A tryptophan, set among arginines on a helix, marks the binding site on this target, an HTH iclR-type domain-containing protein from Actinomycetes. The starting design is a 65-residue minibinder with two helices joined by a long loop. All structures and outcomes here are computed, so experiments might tell a different story.

Target sequence: MDDKKTPASGPPHRMGQQRQRQRILELVRQHAEAVDAAELAAQTGLHPTTVRFHLDALCSDGIVERTRLARPSVGRPRTGYLAVRERLGYRTLAEILALELGDTTDKRRRRAQAAGRRWAERIANDSTREDIAPQNTSNQPGQPAELAIRAALIARVFDRMGFGPELQPAAGSTRARHQTIHLHSCPVRELARAHPEVSCALHQGLLQGLLANWAETEGDSAASRSAMRAELEPFVQPELCLVRVTGHD

Starting binder: SEEERLARQFLREYREAYRRRHGRDSDPIFVIFPLRDGDDVIIAKNDDDERFGEDFLRDFQRRHR

Modelled complex:
């Protein structure tokens, strides 16, 4: 008889899963040697089953690798986890390339923002991005909640980039002309702190380009399209950034 | 560090390859962290430079695996 396991607490909410997984990854990176799931569970306060779930996903993504810990006794070997050592070091490469954008803060900012708008064009031209475009679900064209639709699409783009977005509920007033997205994770936090004129400008350009491209693709009126804006507000708290999507009307 | 050395080697080799192909210095490029289900993305000033950069990055990663 296989008693499958001690009952685990219920699964976390989808947004909570990203925070938990990021926390686990940060802890794995802090250890110089392989660490097992039990130690990570003790450090996070999460159940070992939950920790293994996240470690499996991190391993599947190639961000963490499994190894064997020294056997304490005869029996089943213990699985340890190490952060994958990056051969090219995308963060280090991004930092070096950011410094090559220009010799002044203003030049770097302008070039980064232009690059963000171009990145948005790449996203808009990818026909396989149906998960970031309106589907034939509820809220047909002409729905007054167009602002909420755009904010949700932006949140999905930032989710794919690993920013941990959390779309905030509207204030409950039909007069609300903005939606806010909390960004709880930043895969380039160190770069954003060191060179906000690059990292933040890039993402600001991305936001501007996404709104412009989606409006043109859907055939919205030019006046309505040009009235909607999205702005990144970096580090409103030490580990929190915001995107505000605002409309006219 | 070894990561920094490889990143600087990437930049040197990229610049040399670009000059060899086009006869001029390259403009700055961006490398975007991979989307969860996508390839690494190079952002440059035009489509040709982006394609060149993405091909070079893929080849560089293969050579230094």

Round 1 makes the edit Glu3→Gln in the binder's first helix. What happens?

Prediction: The modelled interface improves, and the edit is kept. Glu3 lies near the target's Glu86, another negative charge. Neutral glutamine likely relieves that repulsion, and it also hydrogen-bonds to the target backbone at Arg87 and Gly89 while resting against Leu88 and Thr92.

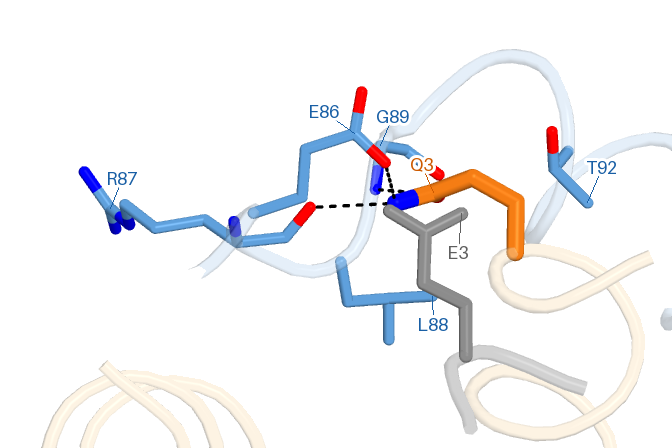
Glu3→Gln, with the old side chain gray, the new one orange and target residues, including Glu86, Arg87 and Gly89, blue. In every panel, a dashed line is a polar contact in that particular model; the text goes by what most predictions agree on, which may be fewer bonds.

What does Ile29→Lys do in the binder's loop?

Prediction: The variant ranks far lower than the running best. Ile29 lies against target Leu97, whereas the lysine version cannot be placed reliably. A charge probably suits this greasy spot poorly.

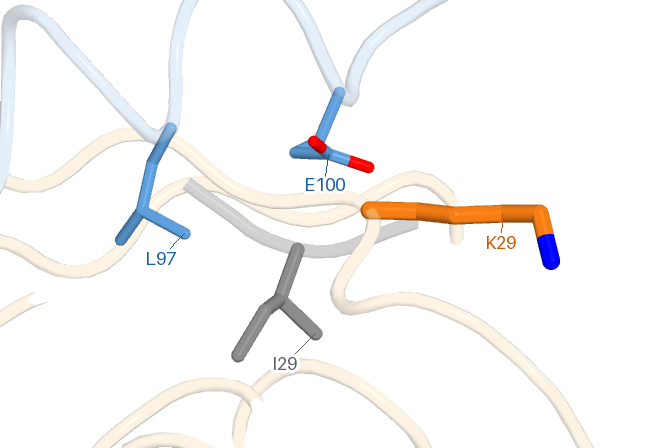
Ile29→Lys beside target Leu97 and Glu100.

How do Ala7→Tyr in the first helix and Arg65→Lys at the binder's tail fare together?

Prediction: They come out far behind, with no dependable binding geometry. Ala7 nestles among target Thr92, Leu93 and Ile96, while Arg65 only grazes the target. Crowding by tyrosine is plausible, but neither edit is tested alone.

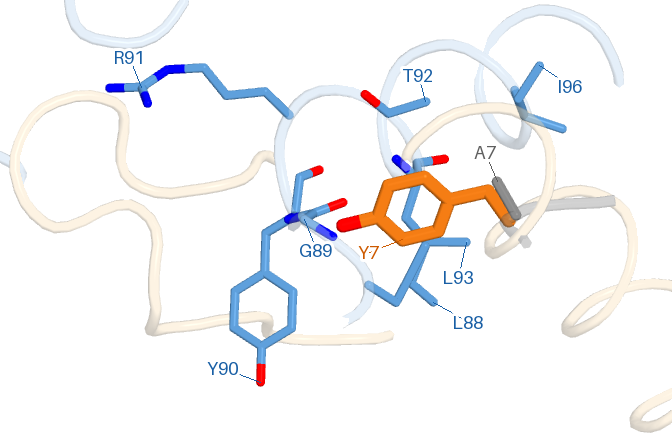
Ala7→Tyr, laid onto the earlier pose, near target Thr92, Leu93 and Ile96.

What follows from Ile29→Phe in the loop plus Glu50→Arg in the second helix?

Prediction: The modelled interaction gets weaker. Phe29 still meets target Leu97. Arg50 gives up salt bridges to target Arg118 and Arg122 and sets a positive charge against the latter, and binder Asp47 loses its own bridge to Arg118. This round cannot apportion the blame.

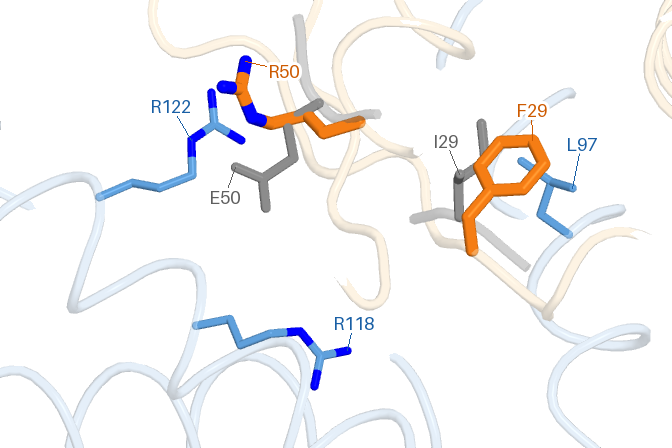
Ile29→Phe and Glu50→Arg with target Leu97, Arg118 and Arg122.

Suppose Ile43→Met in the loop accompanies Leu57→Phe in the second helix. What then?

Prediction: This is a much poorer predicted binder. Ile43 sits against target Ala115, Arg118 and Trp119, but methionine only skims that helix. Phe57 keeps target Tyr90 and adds Leu93, yet the binder shifts, and its Ile29 and Val31 leave target Leu97. Either edit could be responsible.

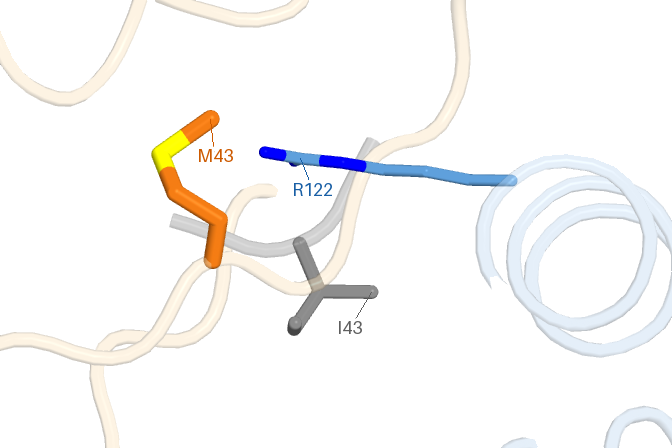
Ile43→Met near target Arg122, with the old binder laid onto the new pose.

What about Glu50→Arg alone?

Prediction: It ranks about level with the running best and is not adopted. The salt bridges to target Arg118 and Arg122 vanish again, so they seem dispensable when arginine lies against Arg122. This points to Ile29→Phe as the likelier cost in round 4.

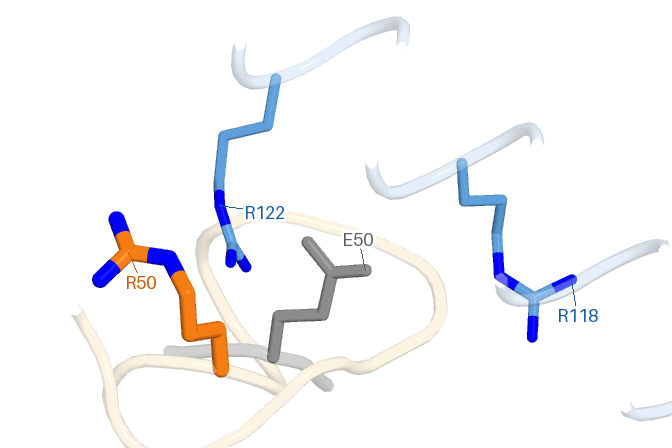
Glu50→Arg opposite target Arg118 and Arg122.

How does the first helix take Gln3→Ser?

Prediction: The design ranks far lower, and its placement becomes uncertain. Serine can form hydrogen bonds, but is probably too short to reach the target backbone at Arg87 and Gly89 as glutamine does.

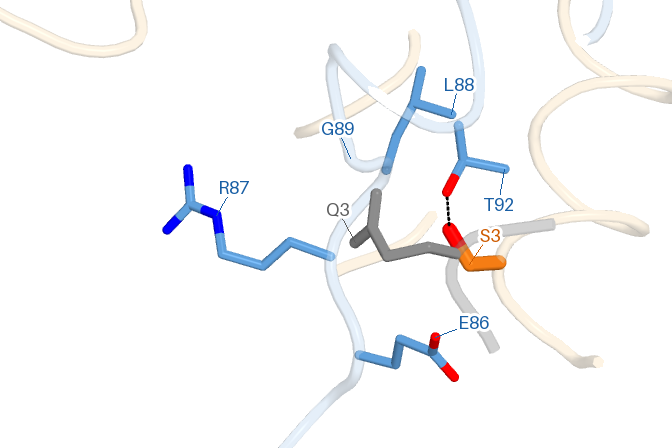
Gln3→Ser near target Arg87, Leu88, Gly89 and Thr92.

What comes of the loop edits Pro28→Leu and Phe30→Val?

Prediction: The modelled interface deteriorates sharply. Both original residues touch target Leu101, and Phe30 also reaches target Val198 and Leu202. After the edits the binder moves, leaving only glancing contacts at these positions. Lost hydrophobic packing is a likely cause, though the edits are not separated.

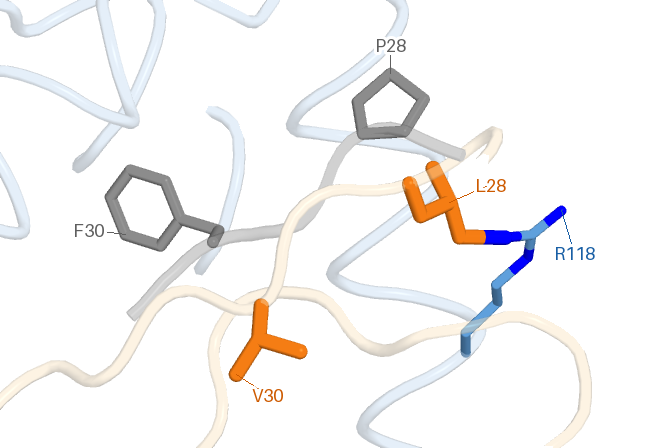
Pro28→Leu and Phe30→Val with target Arg118, the old binder laid onto the new pose.

Where do Leu11→Phe and Gln61→Gly, one in each binder helix, leave the design?

Prediction: It falls far behind, without a trustworthy bound arrangement. Leu11 leans on target Glu100, and Gln61 hydrogen-bonds to the backbone of target Leu88. The ring may crowd its neighbours, while glycine removes a bonding side chain and tends to loosen helices.

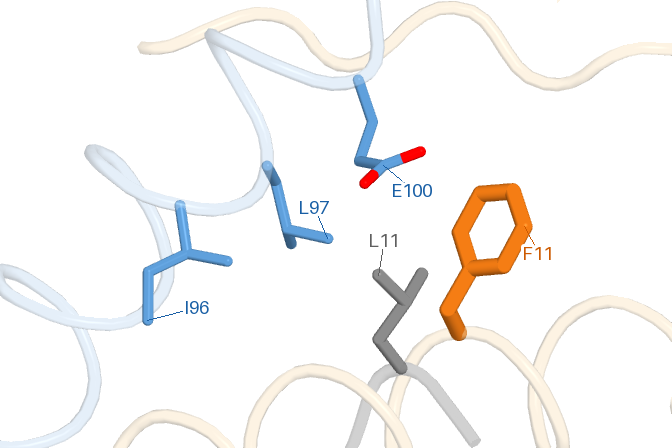
Leu11→Phe beside target Ile96, Leu97 and Glu100.

What is the effect of Asp37→Ile in the loop?

Prediction: The modelled interaction gets weaker. Asp37 has no stable partner on the target, and isoleucine merely brushes target Arg29. The binder nevertheless repositions, gaining a salt bridge from its Arg65 to target Glu65 but losing loop contacts with target Leu97, Leu101 and Trp119. Local contacts do not explain the move.

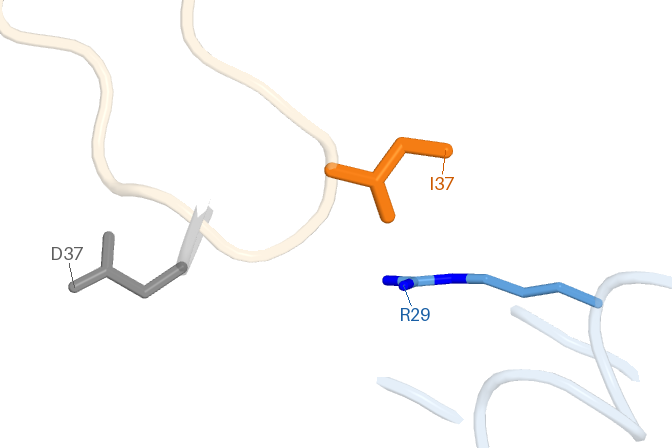
Asp37→Ile near target Arg29, with the old binder laid onto the new pose.

How does Glu50→Trp fare in the second helix?

Prediction: It ranks far lower. Tryptophan rests on target Arg122 in place of the salt bridges, and the binder's loop loses contacts with target Leu93 and Leu97. Since arginine is tolerated here, the trouble may be a largely nonpolar group in charged surroundings.

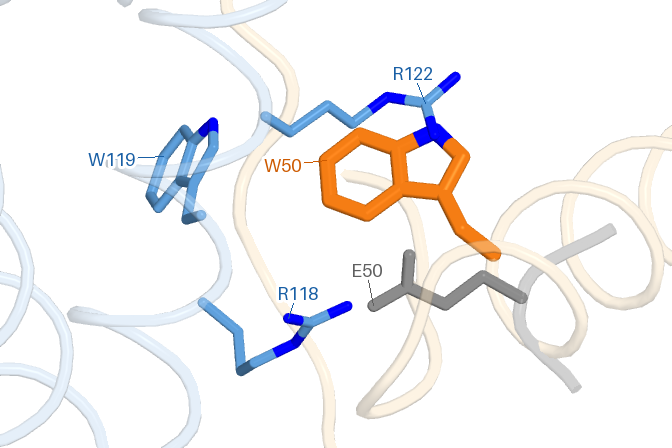
Glu50→Trp with target Arg118, Trp119 and Arg122.

What does Pro28→Arg bring to the loop?

Prediction: It gives a poorer predicted binder. Arginine retains the contact with target Leu101 but approaches the like-charged target Arg111, and binder Val31 and Ile32 change partners. Repulsion, or the loss of proline's rigidity, could account for this.

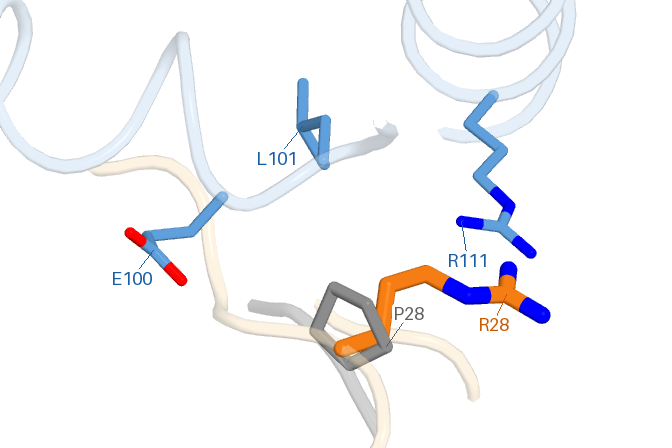
Pro28→Arg near target Glu100, Leu101 and Arg111.

How do Phe30→Leu and Val41→His, both in the loop, compare with the running best?

Prediction: They come out ahead, and both are carried forward. Leu30 keeps target Leu101 while letting go of Val198 and Leu202. Val41 hardly reaches target Arg122, whereas His41 settles against target Tyr90. That pairing of rings may help, but neither edit can be credited alone.

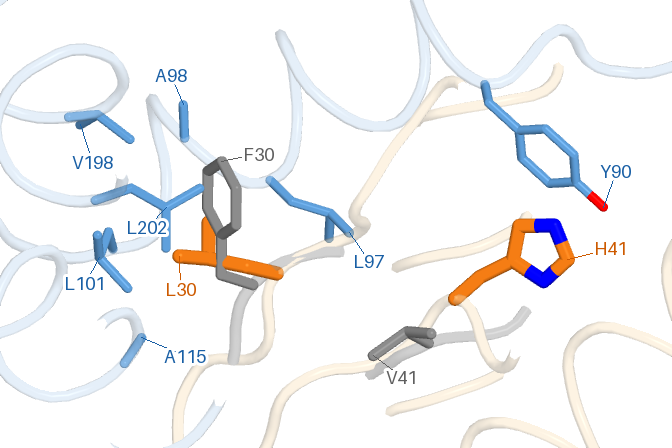
Phe30→Leu and Val41→His with target Tyr90, Leu101, Val198 and Leu202.

What happens with Ile32→Leu in the loop?

Prediction: The modelled interface deteriorates greatly. The side chain leaves target Trp119 for Val188, and the binder shifts, pulling its Pro28 and Ile29 off target Leu101 and Leu97. The two amino acids are equal in size, so branching seems to matter.

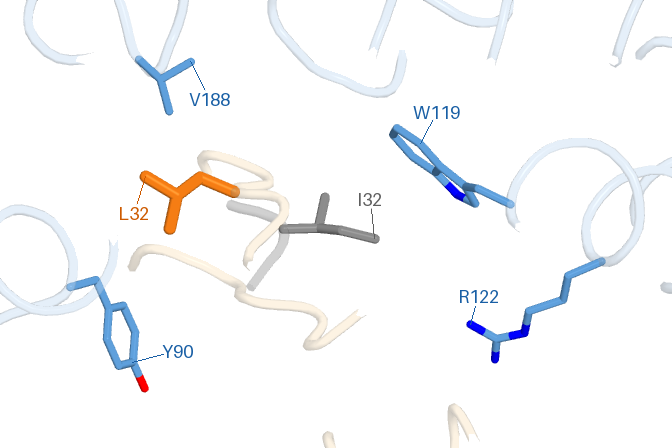
Ile32→Leu among target Tyr90, Trp119, Arg122 and Val188.

And if Ile32→Leu comes with its neighbour Phe33→Glu?

Prediction: The pair ranks lower than the running best. Here Leu32 stays on target Trp119, so leucine does not always break that contact. Phe33 spans target Tyr90, Arg91, Pro187 and Val188, of which glutamate keeps only Tyr90. Binder Leu35 gains contacts, which may be why the loss is milder than with Ile32→Leu alone.

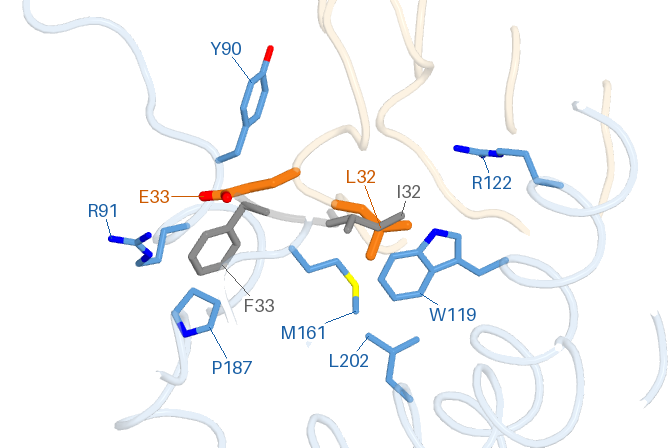
Ile32→Leu and Phe33→Glu near target Tyr90, Arg91, Trp119 and Pro187.

What results from the loop edits Pro34→Met and Ala44→Tyr?

Prediction: The modelled interaction gets much weaker. Pro34's contact with target Pro187 disappears, as does Ala44's backbone hydrogen bond to target Arg118. Tyr44 finds target Trp119, Leu202 and His203, but in a shifted pose that sacrifices other contacts. Either edit might drive the displacement.

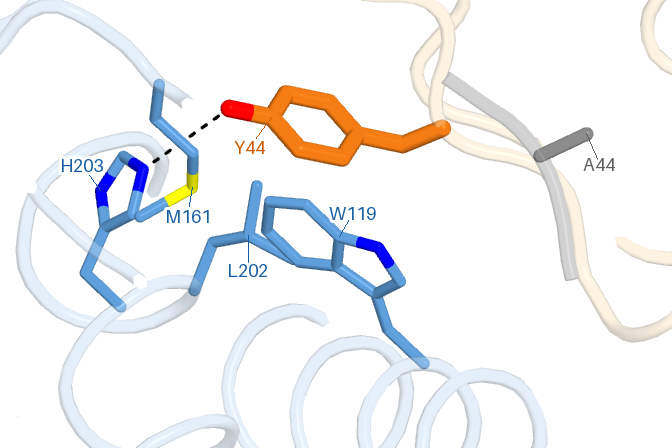
Ala44→Tyr with target Trp119, Leu202 and His203, the old binder laid onto the new pose.

How does Arg8→Gly play out in the first helix?

Prediction: It comes out behind. Arg8 lies along target Ile96, which glycine scarcely reaches, and binder Ala7 loses target Leu93. Arginine probably supplies both a hydrocarbon stem for packing and a steadier helix.

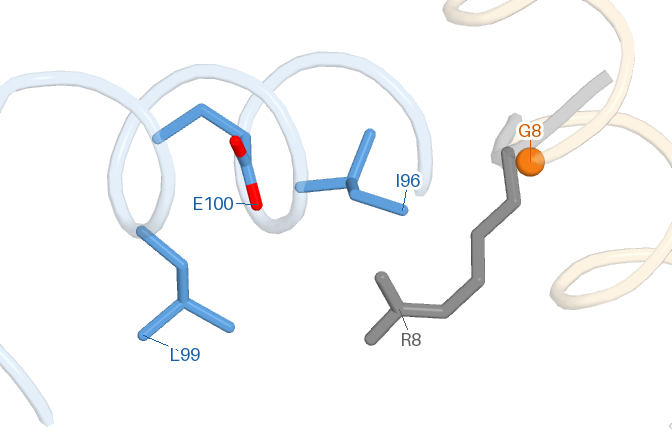
Arg8→Gly beside target Ile96, Leu99 and Glu100.

What does Glu50→Leu do in the second helix?

Prediction: It makes a far poorer predicted binder. Leucine touches target Arg122 but forms no salt bridges, while binder Phe33 loses part of its packing and binder His41 leaves target Tyr90. Together with the arginine and tryptophan results, this suggests that the position needs a polar side chain more than a negative one.

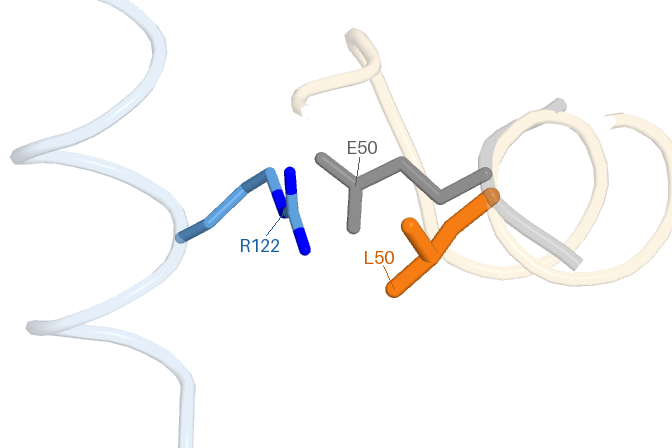
Glu50→Leu near target Arg122, with the old binder laid onto the new pose.

The best design overall carries Glu3→Gln, Phe30→Leu and Val41→His, and is a far better predicted binder than the start.

Final binder: SEQERLARQFLREYREAYRRRHGRDSDPILVIFPLRDGDDHIIAKNDDDERFGEDFLRDFQRRHR

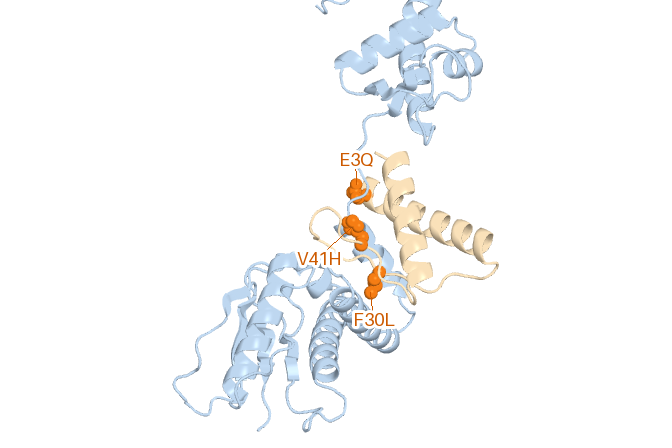
The final complex, with the target pale blue, the binder pale orange and the side chains that differ from the start as orange spheres.

In the binder's first helix, the predictions favor a neutral side chain at position 3 long enough to hydrogen-bond to the target backbone, a long stem at 8 over target Ile96, and probably a small residue at 7. In the second helix, position 50 faces target Arg118 and Arg122 and accepts either glutamate or arginine.

In the loop, they favor a closely fitted hydrophobic run: proline at 28 and leucine at 30 on target Leu101, isoleucine at 29 and valine at 31 on target Leu97, and isoleucine at 32 on target Trp119. Rings at 33 and 41 against target Tyr90, and isoleucine at 43, also appear useful, though these, like leucine at 30, are tested only in paired edits.

The predictions disfavor positive charge at binder positions 28 and 29, shortened side chains at 3 and 8, and nonpolar ones at 50. They also warn against new contacts gained by displacing the loop from the target's leucines and tryptophan.